# Designing a minibinder against a Lachnospiraceae riboflavin kinase

This site on riboflavin kinase from Lachnospiraceae posed a mixed chemical problem. Its helices, strands and loops placed hydrophobic side chains among charged ones, so a binder had to cover greasy surface without leaving buried polar groups unpaired. All structures and binding outcomes here were computed, not measured.

Target sequence: MQNSEKKHPLYTLSGRIVHGRGIGKKAGMPTANLEITKDMVIPKLGVYASEVKLGGSKYTGVTNVGLRPTVDSDKDITIETYILNFDGDIYEETIELELFVLLRRQQKFEDMTMLLEQLRKDCDKAKKYFGV

Starting binder, 63 residues: QYWSPFYEAFGGGFLTLSDEQQDELIRVVREAEEAGGNDAAEDAFFDFAEKHNLKPYPLRRRV

Co-folded model of the target and the binder:
Amino acid sequence: MQNSEKKHPLYTLSGRIVHGRGIGKKAGMPTANLEITKDMVIPKLGVYASEVKLGGSKYTGVTNVGLRPTVDSDKDITIETYILNFDGDIYEETIELELFVLLRRQQKFEDMTMLLEQLRKDCDKAKKYFGV
Amino acid sequence: QYWSPFYEAFGGGFLTLSDEQQDELIRVVREAEEAGGNDAAEDAFFDFAEKHNLKPYPLRRRV
């Protein structure tokens, strides 16, 4: 058994994957949104290099633990993961999500180009972290 | 203004592109932003995705 010095996640979460957008309008881009439960311990806000475990398979991810303003004046907690090299159906599946390193804090971006450039950097950092 | 939750709206499709396609998409989006703000930028993003027959989000497959 290869038992090298294994990286240790900062947080381990599990739960059902849901879509975040409503039906009947231009749908947003679906990512793996972890369903938030009342008993869930919410990680520190930010963007993480992560791993998604599903059915014995493991995938590299970039996870945003975020808080965004809503109309209901409460904060909306989101745990959104982009899963690299994934082309499958995990809607309603239960996953284990391990957050390994905080890449950055959540940021507001003035425009879409700044957002897209940062997302590329986040993904590159996650790949480098896991050696992929 | 944009927030990290844009992974849902934009990031998945964008991140599946090659480096060259990402560069071109950013250029096209930036030009649209300068001409018509964030709404134009979003239109340009989705027009680019359609033009290149890209899916703007990970597949949700039922079969």

Each round mutated the best design so far and was compared with it; only improvements were carried forward.

## Round 1: Phe6→Gln, Leu15→Phe, Leu59→Ile

These mutations were a predicted gain for binding and were kept. In binder helix 1, Leu15 had touched target Tyr82, Leu119 and Cys123. Phe15 also reached target Val62 and Leu84 and formed a backbone hydrogen bond with Asn85, while binder positions 6 and 59 stayed peripheral.

The larger ring plausibly filled this hydrophobic patch better, but the pose also shifted, giving binder Asp19 salt bridges to target Arg120 and Lys127.

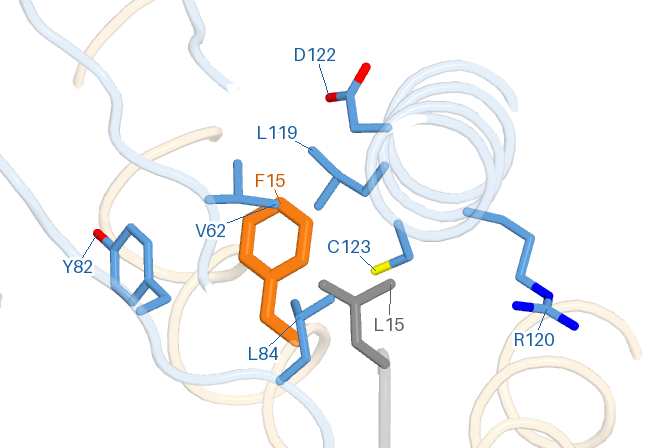
Leu15→Phe, old side chain gray and new orange, near target Val62, Tyr82, Leu84 and Leu119 in blue. Each close-up shows one of several predicted models, with close polar atoms joined by dashes; the text goes by what most predictions agree on, which may be fewer bonds.

## Round 2: Ser18→Thr, Lys55→Ser, Pro58→Tyr

Altered in its loops and strand, this variant was predicted to be a far worse binder. The original residues had only grazed the target, and the variant could not be placed reliably, so contacts did not explain the loss.

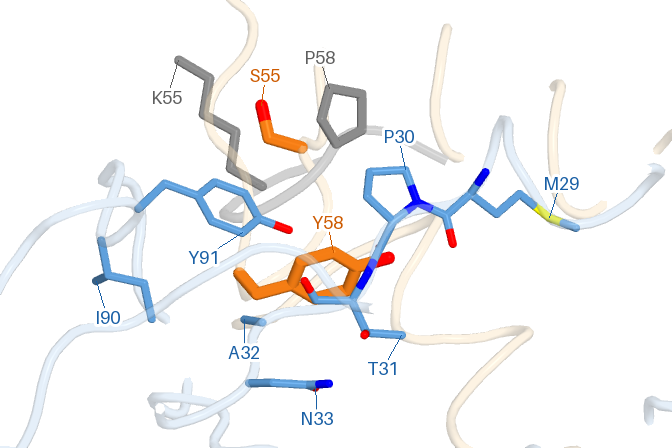
Pro58→Tyr and Lys55→Ser, overlaid on the earlier pose near target Pro30, Thr31 and Tyr91.

## Round 3: Gln22→Arg, Phe46→Tyr, Tyr57→Arg

Consider this trio, which sharply worsened predicted binding and left no dependable pose. Binder Gln22 (helix 2) had hydrogen-bonded to target Arg120, Phe46 (helix 3) had touched target Met29, and loop residue Tyr57 had rested against target Ala32, Tyr82 and Tyr91. Repulsion from Arg120 and lost aromatic packing were both possible causes.

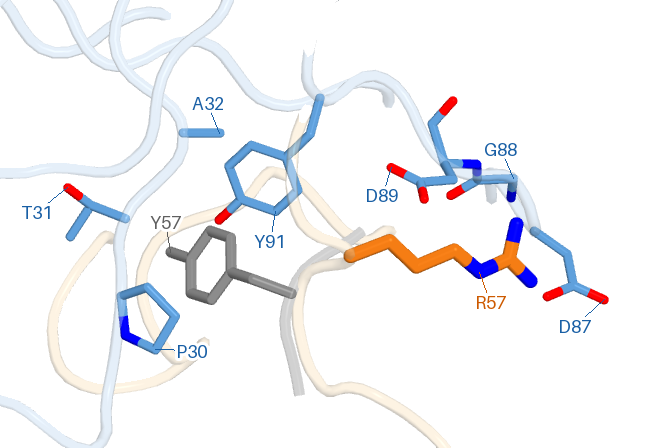
Tyr57→Arg, overlaid on the earlier pose near target Ala32 and Tyr91.

## Round 4: Ile26→Ser, Arg30→Ile, Phe45→Asn

These mutations in helices 2 and 3 were a large predicted loss. Binder Ile26 and Phe45 had both covered target Leu116, and Arg30 had paired with target Glu117. No trustworthy pose emerged, but the set presumably sacrificed both hydrophobic cover and a salt bridge.

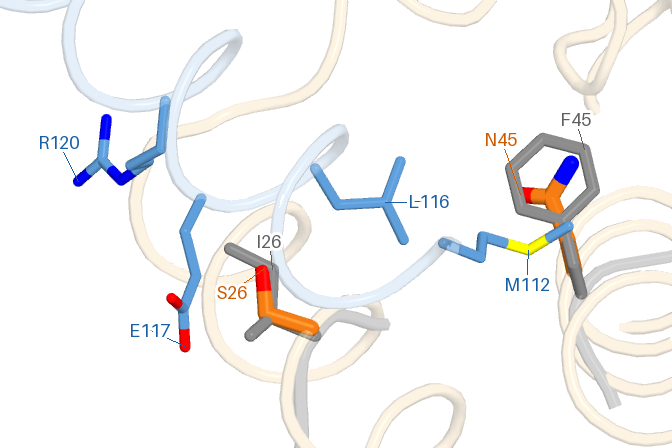
Ile26→Ser and Phe45→Asn, overlaid on the earlier pose near target Met112 and Leu116.

## Round 5: Glu8→Asn, Phe14→Leu, Phe15→Asp

With helix 1 changed in this way, the design was expected to bind worse. Binder Asn8 removed a like-charge approach to target Glu80. However, Leu14 lost target Leu116 and Arg120, and Asp15 gained hydrogen bonds but lost target Val62, Leu119 and Cys123. New polar bonds apparently did not repay the lost packing.

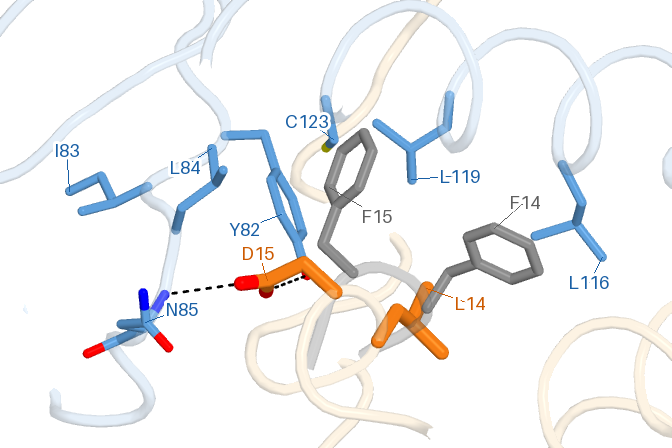
Phe15→Asp and Phe14→Leu near target Tyr82 and Leu119, with the old binder overlaid on the new pose.

## Round 6: Pro5→Ser, Phe14→Ser

Consider these helix 1 serines, which greatly worsened modelled binding. Position 5 made little contact either way. As the pose shifted, binder position 14 left target Leu116, Leu119 and Arg120, suggesting that a small hydroxyl could not replace a ring there.

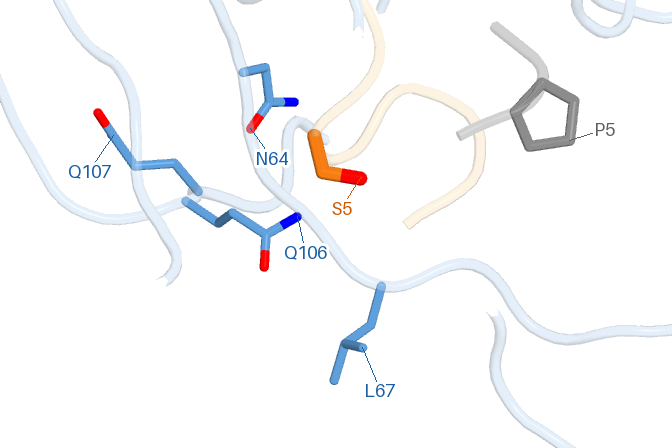
Pro5→Ser near target Asn64 and Gln106, with the old binder overlaid on the new pose.

## Round 7: Tyr7→Phe, Ala9→Ser, Phe14→Tyr

This helix 1 set was a large loss for computed binding. Binder position 7 moved from target Val47, Asn64 and Leu119 to Arg68 and Pro69, while position 9 traded target Met29 for a hydrogen bond to Asn64. Binder Tyr14 landed on target Pro30 and Thr31, perhaps because its hydroxyl suited the former leucine-rich seat poorly.

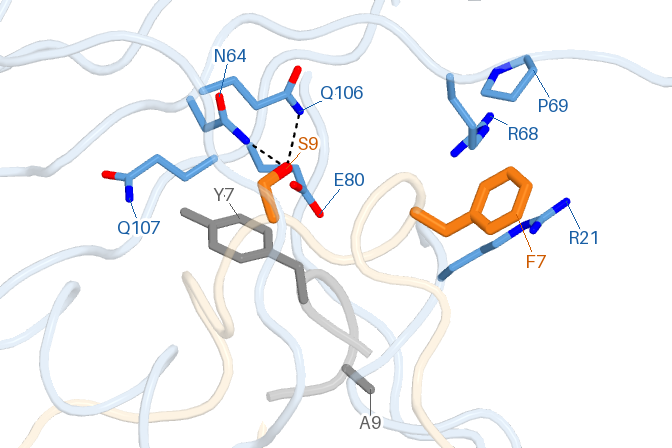
Tyr7→Phe and Ala9→Ser near target Asn64, Arg68 and Pro69, with the old binder overlaid on the new pose.

## Round 8: Gln6→Glu, Leu17→Phe, Phe46→Arg

Carrying new charges in helices 1 and 3, this variant was predicted to bind far worse. Positions 6 and 17 remained marginal. Binder Arg46 lost the ring's nonpolar contact with target Met29, and Phe14 slipped off target Leu116 and Leu119; either could have contributed.

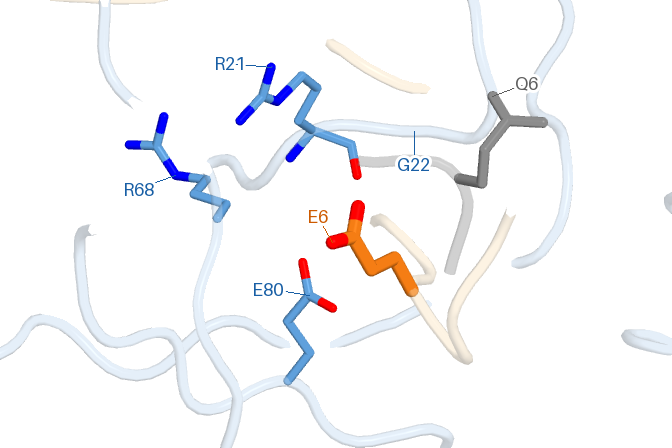
Gln6→Glu near target Arg21 and Arg68, with the old binder overlaid on the new pose.

## Round 9: Ser18→Tyr, Asp23→Gln, Glu33→His

Consider this combination, which severely weakened predicted binding and left the pose uncertain. Binder Ser18 had only brushed target Asn85, but in helix 2, Asp23 had formed a salt bridge with target Arg120 and Glu33 a hydrogen bond with target Thr113. Removing the carboxylates may have loosened that helix's hold.

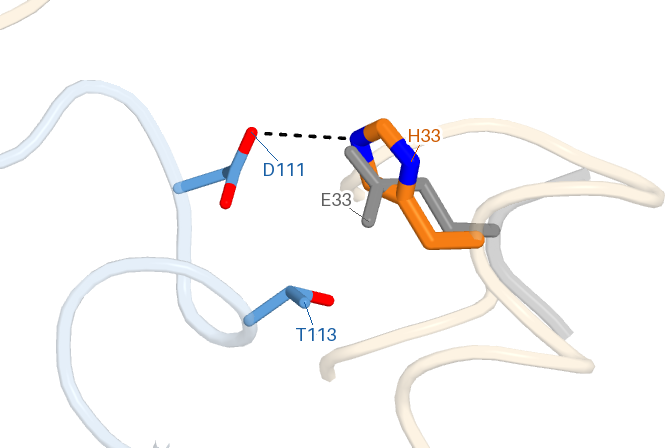
Glu33→His beside target Asp111 and Thr113.

## Round 10: Trp3→Gln, Asp19→Gln

This pair was about binding-neutral in the prediction and was not kept. In the binder's opening loop, Gln3 touched target Lys108 as Trp3 had. Gln19 still lay against target Arg120 but lost the salt bridges to it and Lys127, which therefore seemed dispensable here.

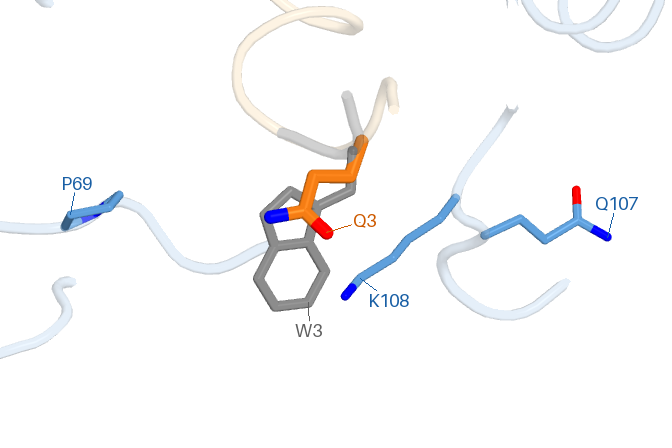
Trp3→Gln beside target Gln107 and Lys108.

## Round 11: Glu8→Lys, Phe15→Ser, Glu42→Val

Mutated in helices 1 and 3, this design was computed to be a far worse binder. Binder Lys8 formed no salt bridge with target Glu80, and position 42 stayed on target Met112. Ser15 made only a backbone hydrogen bond to target Tyr82, so vacating the hydrophobic patch was a likely cost.

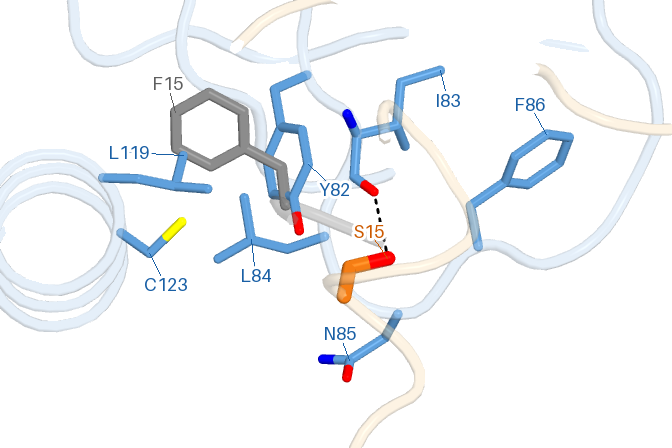
Phe15→Ser near target Tyr82, Leu84, Leu119 and Cys123.

## Round 12: Gly11→Leu, Phe14→Leu, Arg62→Asp

Consider these mutations, which worsened predicted binding. In binder helix 1, Leu11 reached target Val62, Tyr82, Leu119 and Cys123, where glycine had made little contact. It may have crowded binder Phe15, which lost its backbone bond to target Asn85. Leu14 again held only target Leu119, and strand position 62 was scarcely involved.

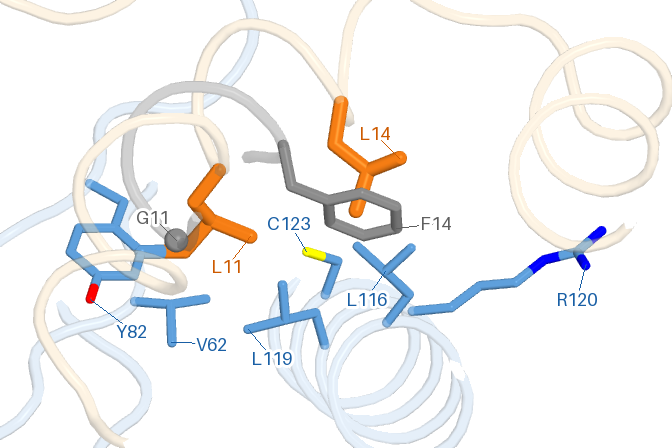
Phe14→Leu and Gly11→Leu near target Val62, Tyr82, Leu116 and Leu119.

## Round 13: Pro56→Gly, Pro58→Val

Replacing these prolines was a predicted gain and was carried forward. Both had merely skimmed the target. Now the backbone of binder loop residue Gly56 hydrogen-bonded to target Tyr82, and strand residue Val58 met target Thr31. Proline lacks an amide hydrogen and restricts the backbone, whereas valine favors strands, so the segment may have settled more easily. The pose also shifted, rearranging helix 1 contacts.

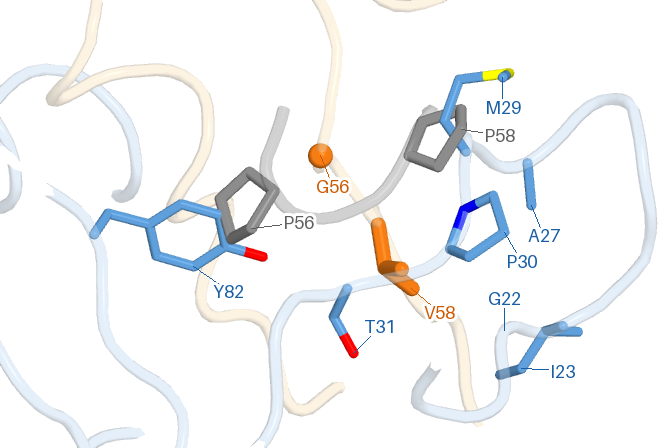
Pro56→Gly and Pro58→Val near target Thr31 and Tyr82, with the old binder overlaid on the new pose.

## Round 14: Thr16→Ser, Leu54→Lys, Arg61→Ala

Changed in helix 1, a loop and the strand, this variant was predicted to bind better and became the best design so far. Binder Ser16 lost packing against target Tyr82 but kept its backbone bond to Phe86. Position 54, previously peripheral, now hydrogen-bonded to target Asn85 and touched Asp87.

Binder Arg61 had lacked a stable partner, whereas Ala61 nestled against target Leu34 and Ile36 and paired backbones with Ile79. A small nonpolar side chain plausibly let the strand approach, though its contribution was not isolated.

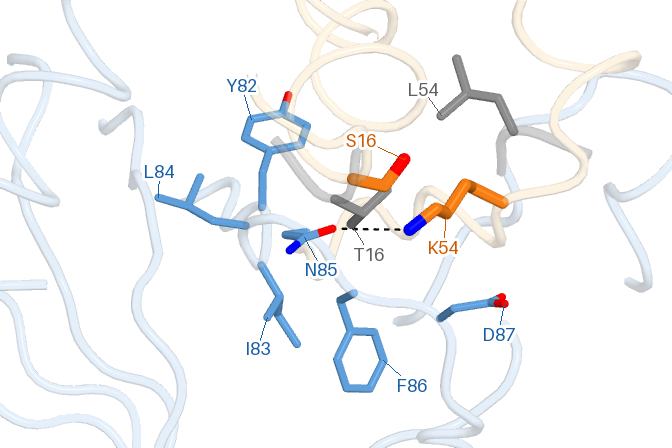
Thr16→Ser and Leu54→Lys near target Asn85, Phe86 and Asp87.

## Round 15: Phe15→Ile, Ser16→Thr

Consider this helix 1 pair, which greatly worsened expected binding. Binder Ile15 abandoned the ring's hydrophobic patch for target Met29, while Thr16 stayed beside target Phe86. Earlier best designs had tolerated Thr16, making the shorter, branched isoleucine the likelier cause.

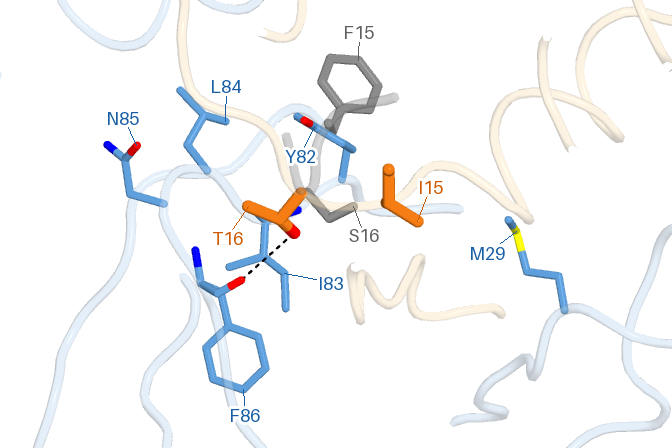
Phe15→Ile and Ser16→Thr near target Met29, Tyr82 and Phe86, with the old binder overlaid on the new pose.

## Round 16: Trp3→Glu, Ser4→Phe, Asn38→Gln

This set was roughly neutral for modelled binding and was not kept. In the binder's opening loop, Glu3 gained a salt bridge to target Lys108 but lost Gln106 and Gln107. Phe4 found new contacts with target Asn64, Gly66 and Glu80, while position 38 in helix 3 remained largely unengaged. Gains and losses may have cancelled.

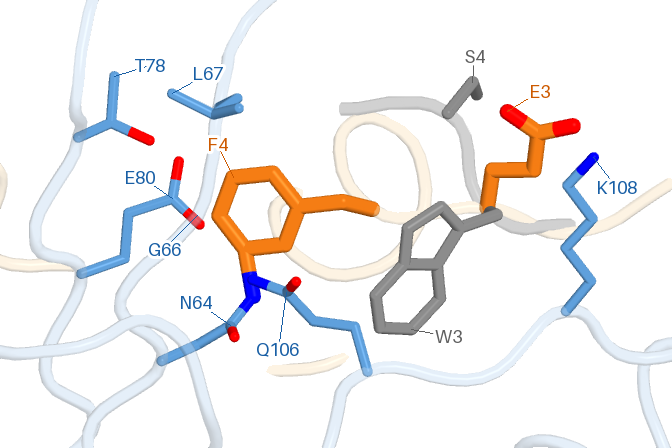
Ser4→Phe and Trp3→Glu near target Asn64, Glu80 and Lys108, with the old binder overlaid on the new pose.

## The final design

The overall best came from round 14 and was predicted to bind far better than the start. It carried Phe6→Gln, Leu15→Phe, Thr16→Ser, Leu54→Lys, Pro56→Gly, Pro58→Val, Leu59→Ile and Arg61→Ala.

Final sequence: QYWSPQYEAFGGGFFSLSDEQQDELIRVVREAEEAGGNDAAEDAFFDFAEKHNKKGYVIRARV

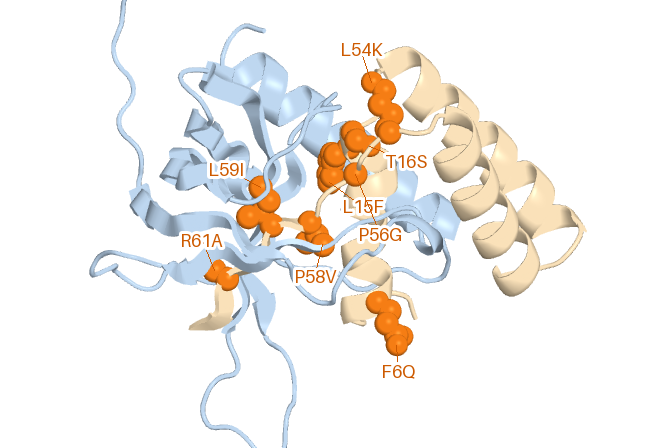
The final complex, target pale blue and binder pale orange, with side chains that differ from the start as orange spheres.

## What this target wanted

The predictions favored phenylalanine at binder positions 14 and 15, the first against target Leu116, Leu119 and Arg120, the second among Val62, Tyr82, Leu84, Leu119 and Cys123. Nearby, they favored hydrophobic binder Ile26 and Phe45 over target Leu116, bordered by polar partners: binder Gln22 and Asp23 for target Arg120, Arg30 for target Glu117, and Glu33 for target Thr113.

They also favored an aromatic binder Tyr57 followed by a proline-free strand, whose nonpolar Val58, Ile59, Ala61 and Val63 combined packing with backbone bonds to target Ala32, Thr81, Ile79 and Ile77, respectively.

Because mutations came in groups, these preferences remained inferences. The changes to avoid appeared to be replacing either central phenylalanine, crowding them from position 11, putting arginine at 46 or 57, and removing the partners of the target helix that spans Met112 to Arg120.